Client: The target is PTS cellobiose transporter subunit IIA, from Bacillota: MDGLELACFQLISKAGAAKSLCFESLKYANEKQFTVAREKISEAKEIFIEAHTVHSQLITKEAQGDSTTVTLLLLHAEDQLMSAETTRDLIVQMITMYEKIYELEH

The starting binder is: SSLPVVKARGLVDSLEDLVELGIGQGPEIAAAIQILLDWSEEQLKKWKAEVDDPADKKVIEDLEEEIEDLREALQ

Modelled complex:
Amino acid sequence: MDGLELACFQLISKAGAAKSLCFESLKYANEKQFTVAREKISEAKEIFIEAHTVHSQLITKEAQGDSTTVTLLLLHAEDQLMSAETTRDLIVQMITMYEKIYELEH
Amino acid sequence: SSLPVVKARGLVDSLEDLVELGIGQGPEIAAAIQILLDWSEEQLKKWKAEVDDPADKKVIEDLEEEIEDLREALQ
């Protein structure tokens, strides 16, 4: 497997796994289980760190003058990572609001 | 402004930001934001009942209308 293809596959896989954990977190927050929700967000954040390590390796190769051909797979990988990060940021804000509303009700 | 009005405005401001980011992010995100809109609407009703000043009630009523506008934008 090409080193670029492997990196793209890892980004797509990690972005998907992190995004799935974020939605799981939102489910627990909706059920008022905020501690579990925060644990799921922490798990997702660890996967984002792994994804950023892979992504950083791609940036380093380009900075060293190692030409990287832009492919549809690379564009898809970048899009998936950005989408997962947006989802994380949205879900973290939603969990914060769920907690605030719960505290106001009780 | 009274404390309930300040809280209501802050809550709706947060909802506005969330809806703007959430448009086009898929049905799961939209459904979660709808739950927050429903909860917030109920809270605004409770705060409106705590307020005696007609001007403050009107502000909360305007914020209730904003929640409905946000619900429509999310659809």

Consultant: Every structure and binding outcome here is computed from a model of the interface, not measured.

Client: What does p.Leu21Ile + p.Gln25Met do to the binder?

Consultant: Predicted affinity falls. The binder gets a β-branched residue in its first helix and loses a polar amide in the following loop. Neither the start nor the mutant has a dependable placement on the target, so contacts cannot explain the drop. The start remains the baseline.

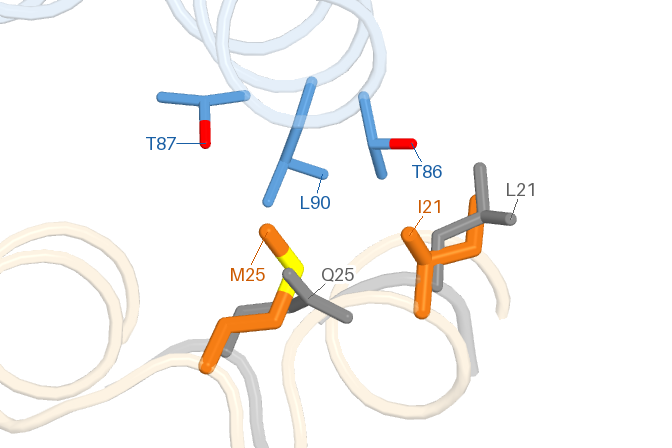
Binder p.Leu21Ile + p.Gln25Met with target Thr86, Thr87 and Leu90; in close-ups, old side chains are gray, new ones orange and target residues blue. Here and below, any dashes link polar atoms that lie close in one sampled model; the description keeps to bonds found in a majority of the models.

Client: What about p.Leu15Val + p.Glu28Tyr?

Consultant: Predicted affinity is lower than the baseline's. A hydrophobic side chain shrinks in the binder's first helix, and an aromatic ring replaces an acid in the second. The binding position stays uncertain, so I cannot assign either a partner.

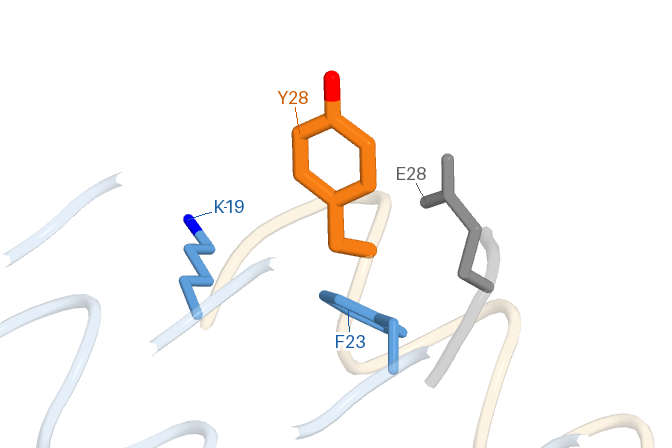
Binder p.Glu28Tyr with target Lys19 and Phe23.

Client: And p.Lys46Ala + p.Trp47His?

Consultant: That also lowers predicted affinity. The binder's second helix gives up a positive charge and trades a large ring for a smaller, more polar one. Without a reliable complex, the cause is unclear.

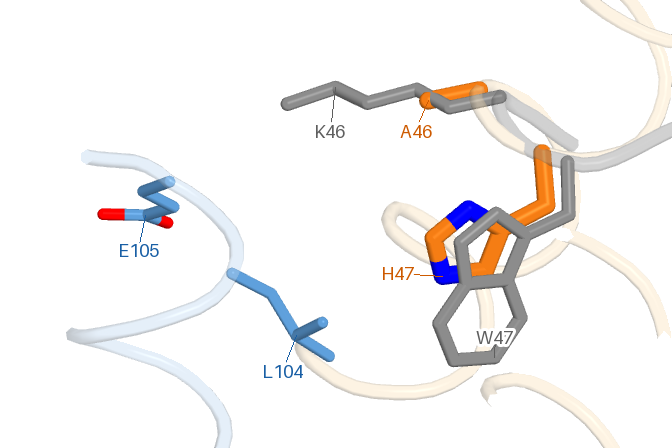
Binder p.Lys46Ala + p.Trp47His with target Leu104 and Glu105.

Client: How does p.Ile33Val + p.Ile35Tyr + p.Ser40Lys compare?

Consultant: Its predicted affinity is lower. All three lie in the binder's second helix, where they trim one side chain, introduce a ring and add a positive charge. The model still cannot settle where the binder sits.

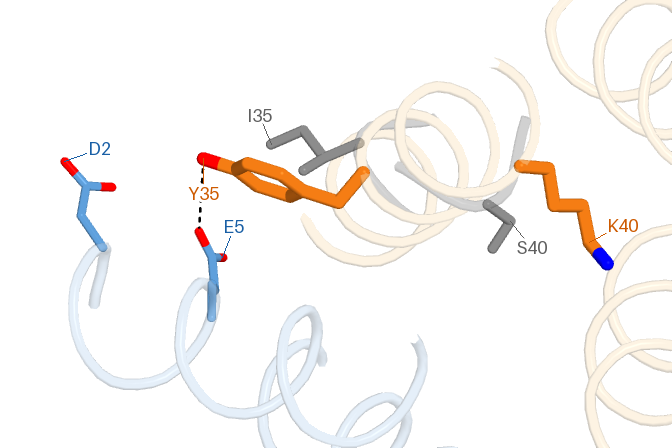
Binder p.Ile35Tyr + p.Ser40Lys with target Asp2 and Glu5, the old binder superimposed on the new pose.

Client: What happens with p.Leu18Met + p.Gln25Leu?

Consultant: Predicted affinity falls. Methionine puts a more flexible hydrophobic chain in the binder's first helix, and leucine makes the loop greasier. No trustworthy interface emerges to explain the result.

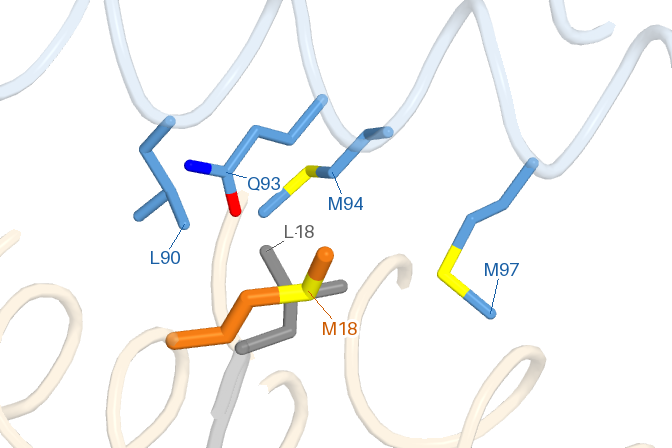
Binder p.Leu18Met with target Leu90, Gln93, Met94 and Met97.

Client: And p.Leu15Arg + p.Glu28Asp + p.Trp47Leu?

Consultant: This mutant has lower predicted affinity, so the start is still the baseline. The binder gains a charge in its first helix, while the second gets a shorter acid and loses a ring. Its docking remains too doubtful to interpret.

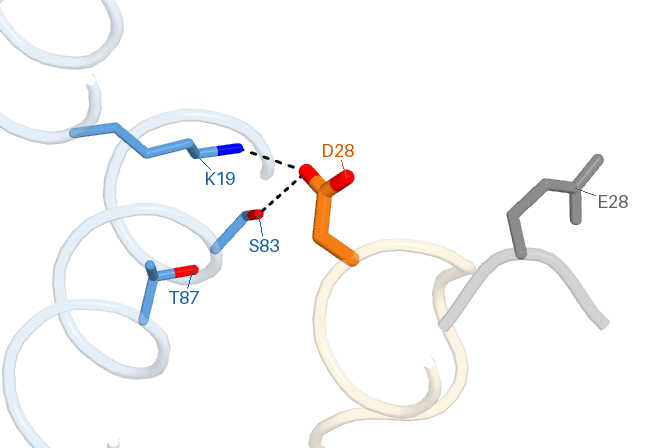
Binder p.Glu28Asp with target Lys19, Ser83 and Thr87, the old binder superimposed on the new pose.

Client: What does p.Leu15Phe + p.Leu21Glu give?

Consultant: Predicted affinity rises sharply, and this becomes the baseline. The binder now has a well-defined position, with both new residues facing the target from its first helix. Phe15 rests against target Met97, and Glu21 forms a hydrogen bond with target Gln93. Aromatic rings pair well with methionine's polarizable sulfur, and a carboxylate can accept a hydrogen bond where leucine cannot. Either or both may help.

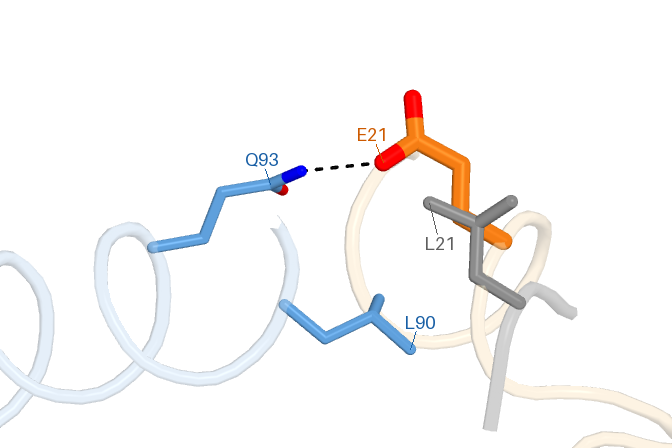
Binder p.Leu21Glu with target Leu90 and Gln93.

Client: From there, what about p.Lys7Phe + p.Leu11Tyr + p.Gln43Tyr?

Consultant: Predicted affinity falls steeply. In the baseline, binder Lys7 leans on target Leu104, binder Leu11 meets target Ile101 and Leu104, and binder Gln43 grazes target Glu105. With rings at all three positions, the placement becomes unreliable. They may be too bulky to fit together around the target's C-terminal end.

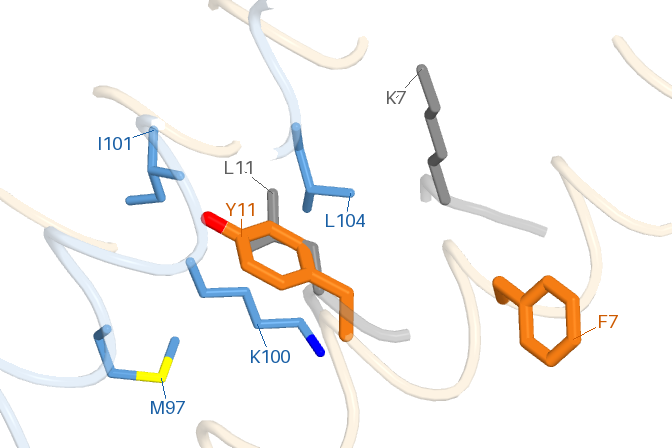
Binder p.Lys7Phe + p.Leu11Tyr with target Met97, Lys100, Ile101 and Leu104, the mutant overlaid on the earlier design's pose.

Client: How does p.Glu28Leu + p.Leu36Ile fare?

Consultant: Its predicted affinity is much lower. In the baseline's second helix, Glu28 lies against target Phe23, and Leu36 nestles among target Met94, Met97 and Tyr98. The mutant has no clear binding position. Isoleucine is as hydrophobic as leucine but branches nearer the backbone, which may spoil the fit, although the change at binder position 28 could contribute.

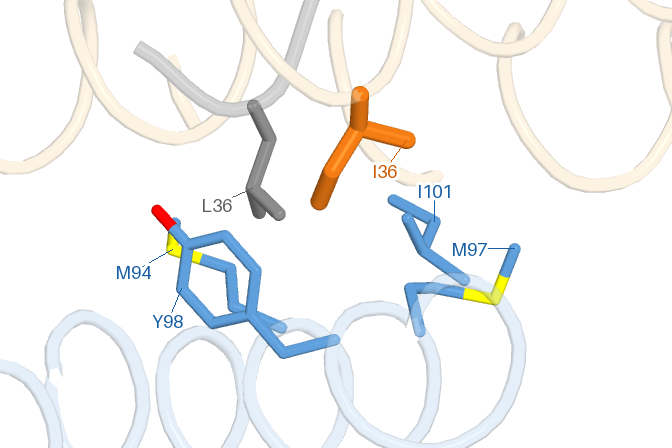
Binder p.Leu36Ile with target Met94, Met97, Tyr98 and Ile101.

Client: And p.Val6Ala + p.Ser14Asp + p.Ile35Thr?

Consultant: Predicted affinity is higher, and all three carry into the new baseline. Binder Ser14, in the first helix, touches target Met97 and hydrogen-bonds to target Lys100. Asp14 keeps the first contact and turns the second into a salt bridge. Binder position 6 has no persistent target contact either way, and position 35 only brushes target Asn30 and Tyr98 before and after. The charge pair is the likeliest reason, though it is not tested alone.

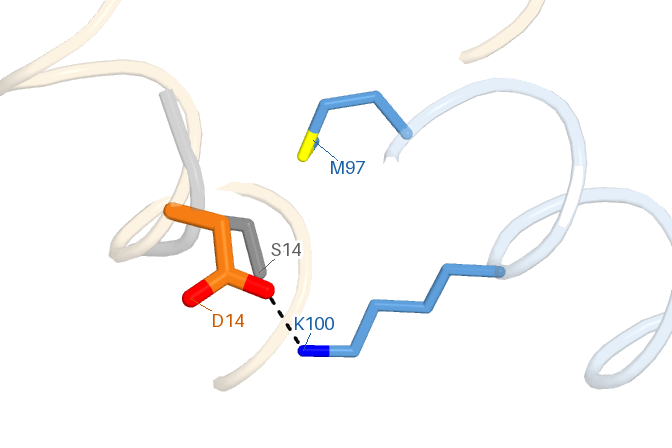
Binder p.Ser14Asp with target Met97 and Lys100.

Client: What comes of p.Ile33Val + p.Leu36Glu?

Consultant: A large fall in predicted affinity. Binder Ile33 normally contacts target Met94, beside binder Leu36 on the hydrophobic patch. The mutant shortens one and makes the other an acid, and the model can no longer place it reliably. Burying a carboxylate among methionines is probably costly, and valine may leave a gap.

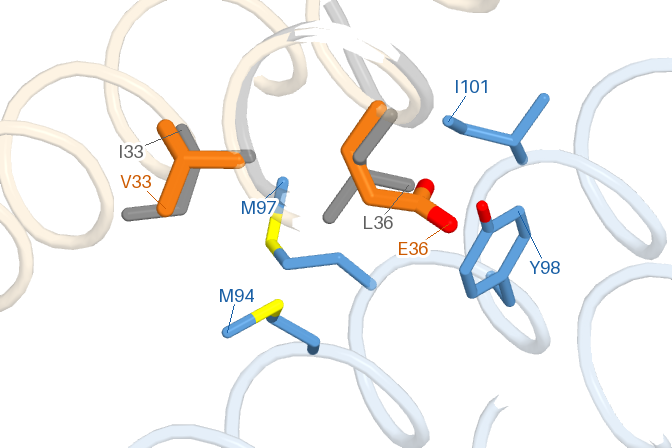
Binder p.Ile33Val + p.Leu36Glu with target Met94, Met97, Tyr98 and Ile101, the mutant overlaid on the earlier design's pose.

Client: What about p.Ala6Glu + p.Trp39Asp + p.Ser40Lys?

Consultant: Predicted affinity is far lower. In the baseline, binder Trp39 spreads across target Asn30, Lys32, Tyr98 and Ile101, binder Ser40 skims target Ile101, and binder Ala6 has no lasting partner. The mutant's placement is uncertain. A short acid cannot cover the surface that tryptophan does, and two charges beside this largely nonpolar area may add to the cost.

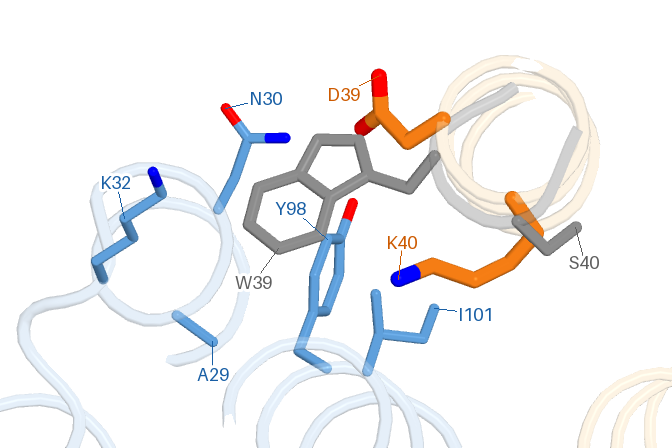
Binder p.Trp39Asp + p.Ser40Lys with target Ala29, Asn30, Lys32, Tyr98 and Ile101, the mutant overlaid on the earlier design's pose.

Client: And p.Leu18Gln + p.Leu36Phe?

Consultant: Predicted affinity falls a long way. Binder Leu18 sits against target Gln93 and Met94, whereas Gln18 touches and hydrogen-bonds to Gln93 but leaves Met94. Binder Phe36 keeps target Met97 and Tyr98 and also loses Met94. Elsewhere, binder Glu21 loses its hydrogen bond to target Gln93, binder Gln25 leaves target Leu90, and binder Ile29 leaves target Met94. The new hydrogen bond seems poor compensation for uncovering that hydrophobic surface.

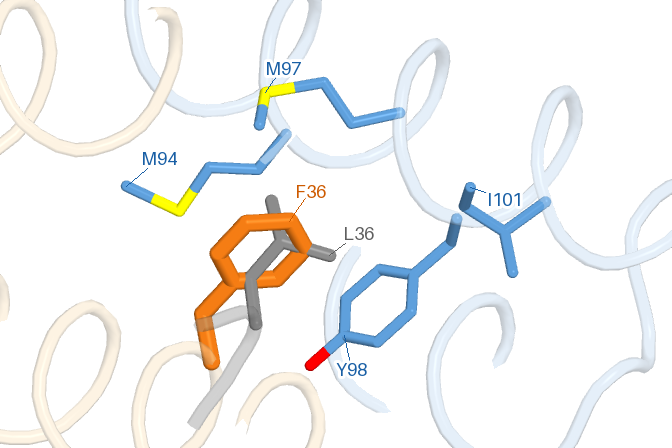
Binder p.Leu36Phe with target Met94, Met97, Tyr98 and Ile101.

Client: How about p.Glu28Asp + p.Leu36Tyr?

Consultant: Here predicted affinity is much lower, and the binding position becomes doubtful. Aspartate offers less carbon chain than binder Glu28 to lay against target Phe23. Tyrosine brings both bulk and a hydroxyl to the nonpolar seat of binder Leu36. Either could be responsible.

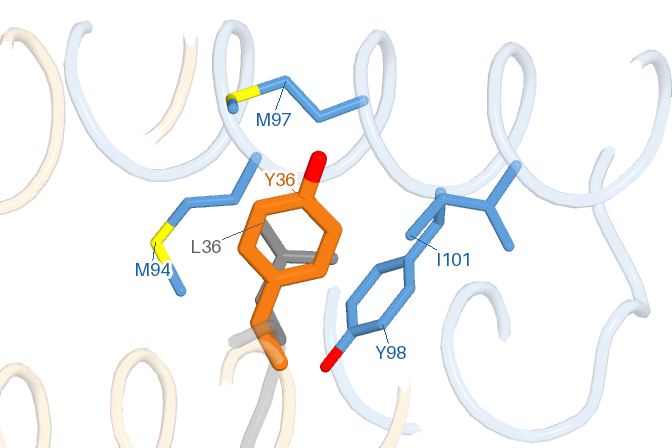
Binder p.Leu36Tyr with target Met94, Met97, Tyr98 and Ile101.

Client: What does p.Phe15Tyr + p.Glu21Ile + p.Leu36His do?

Consultant: It lowers predicted affinity severely, leaving no dependable complex. Binder Phe15 and Leu36 both contact target Met97 in the baseline, and both become more polar. Isoleucine also cannot make binder Glu21's hydrogen bond to target Gln93. Polar groups on the methionine patch are a plausible cause, but the effects cannot be separated.

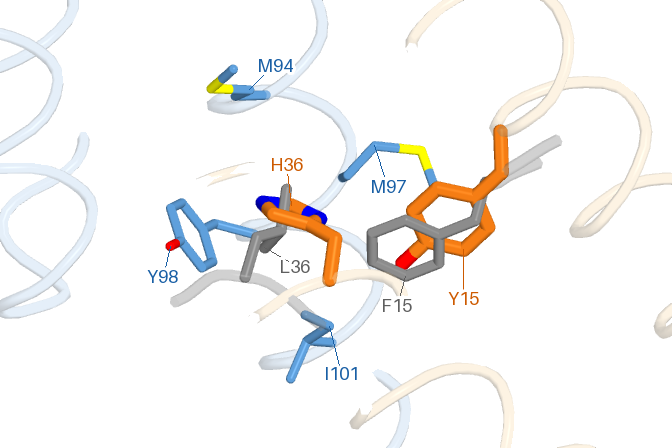
Binder p.Phe15Tyr + p.Leu36His with target Met94, Met97, Tyr98 and Ile101.

Client: And p.Phe15Leu + p.Glu28Ala + p.Leu36Phe?

Consultant: Predicted affinity is essentially unchanged, so the baseline stays. Binder Leu15 has only a glancing contact with target Met97, while binder Ala28 still meets target Phe23. Binder Phe36 keeps target Met94, Met97 and Tyr98 and adds Ile101. Around them, binder Leu11 and Leu18 gain target Met97, and binder Trp39 reaches target Leu104. Binder Lys7, Leu11 and Ala32 lose target Leu104, Ile101 and Met94, respectively.

Phenylalanine can therefore fit at binder position 36, perhaps helped by the smaller residue at 15. That casts suspicion on p.Leu18Gln in the earlier Phe36 mutant, without proving it the cause.

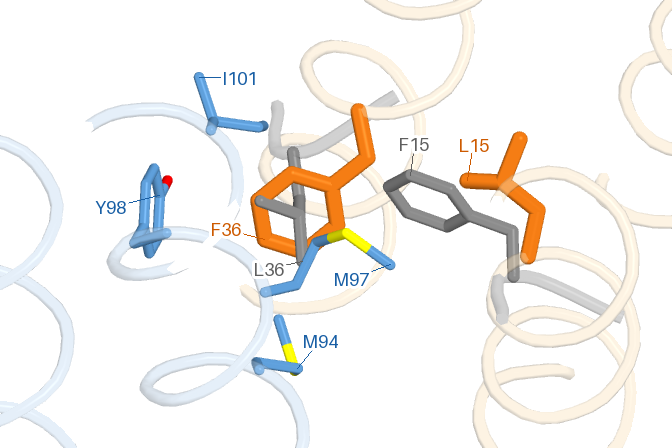
Binder p.Phe15Leu + p.Leu36Phe with target Met94, Met97, Tyr98 and Ile101.

Client: What happens with p.Lys7Tyr + p.Glu21Phe + p.Gln25Leu?

Consultant: Predicted affinity falls markedly. In the baseline, binder Lys7 touches target Leu104, binder Glu21 hydrogen-bonds to target Gln93, and binder Gln25 lies against target Thr86 and Leu90 from the loop. With less polar replacements, the binder has no settled position. These edge sites may suit flexible polar chains that can touch the target while keeping their tips in water.

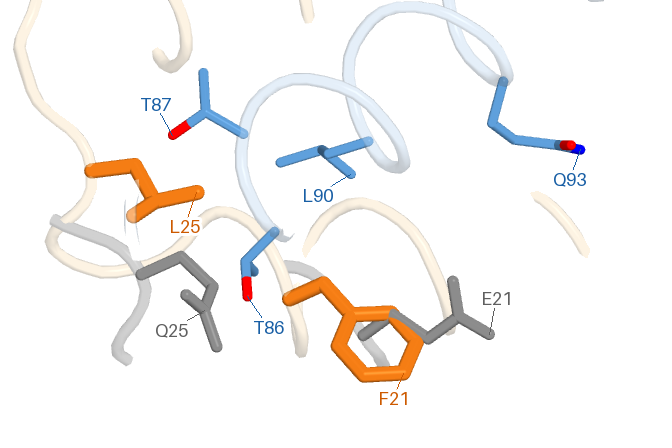
Binder p.Glu21Phe + p.Gln25Leu with target Thr86, Thr87, Leu90 and Gln93.

Client: And p.Leu11Lys + p.Leu18Arg + p.Leu36Met?

Consultant: Far lower predicted affinity, with no reliable placement. The baseline's Leu11 covers target Ile101, and its Leu18 covers target Gln93 and Met94. Positive charges probably suit these largely nonpolar contacts poorly. Methionine keeps binder position 36 hydrophobic, but its own effect is hidden among the others.

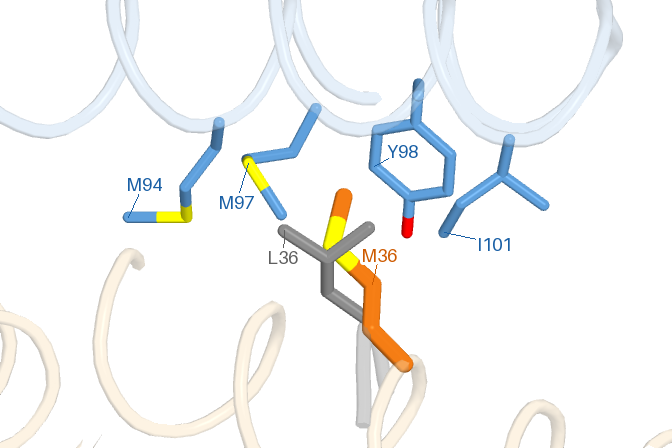
Binder p.Leu36Met with target Met94, Met97, Tyr98 and Ile101, the mutant overlaid on the earlier design's pose.

Client: How does p.Glu28Arg + p.Trp39Met compare?

Consultant: Predicted affinity rises, making this the baseline. Binder Arg28 lies against target Phe23 as glutamate does, and its positive charge may suit the aromatic ring better. Binder Met39 keeps target Tyr98 and gains Tyr102, giving up tryptophan's contacts with target Asn30, Lys32 and Ile101. A flexible hydrophobic chain plausibly fits these tyrosines well.

Elsewhere, binder Lys7 forms a salt bridge with target Glu103, binder Leu11 gains target Met97, and binder Asp14 makes a backbone hydrogen bond with target Gln93. Binder Lys7 and Trp47 leave target Leu104, and binder Glu21 loses its hydrogen bond to target Gln93. Neither mutation can take sole credit.

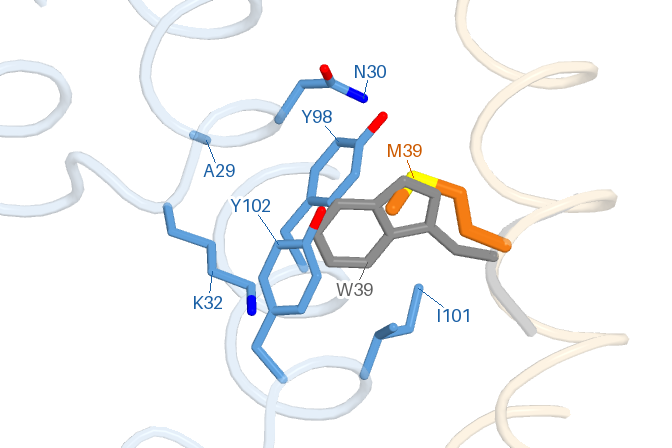
Binder p.Trp39Met with target Ala29, Asn30, Lys32, Tyr98, Ile101 and Tyr102.

Client: Which design is best overall?

Consultant: That one, with a confidently modelled interface and much higher predicted affinity than the start. It carries p.Val6Ala + p.Ser14Asp + p.Leu15Phe + p.Leu21Glu + p.Glu28Arg + p.Ile35Thr + p.Trp39Met, and its sequence is: SSLPVAKARGLVDDFEDLVEEGIGQGPRIAAAIQTLLDMSEEQLKKWKAEVDDPADKKVIEDLEEEIEDLREALQ

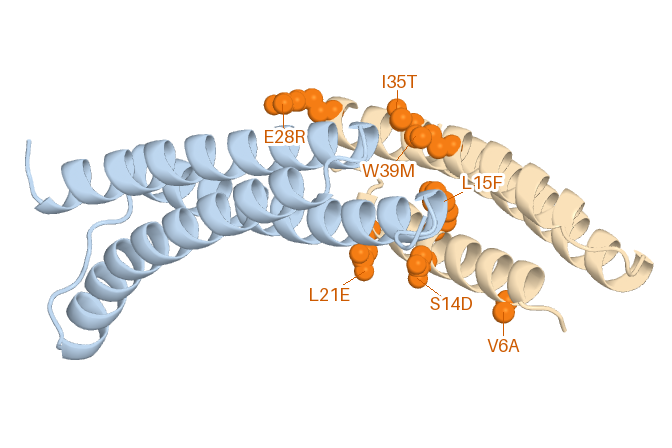
The whole final complex, with the target pale blue, the binder pale orange and side chains that differ from the start as orange spheres.

Client: So what does this target want from a binder?

Consultant: The predictions favor hydrophobic cover along the target's Leu90, Met94, Met97, Tyr98, Ile101 and Tyr102. The binder supplies it with Leu11, Phe15 and Leu18 from its first helix and Ile29, Ala32, Ile33, Leu36 and Met39 from its second. Binder position 36 is central and favors leucine, with phenylalanine tolerated in one combination.

Around that strip, they favor an acid at binder position 14 for target Lys100, lysine at 7 for target Glu103, glutamine at 25 against target Thr86 and Leu90, and arginine at 28 against target Phe23. Binder Gln43 and Trp47 also meet target Glu103, where nearby binder Glu50 may be repelled. Binder Glu21 arrives with the largest predicted gain, but its hydrogen bond is absent from the best design.

The predictions disfavor polar or charged residues at binder positions 11, 18 and 36, an acid at 39, and aromatic rings at 7. These cautions all come from combined mutations, so each is an inference about the individual position.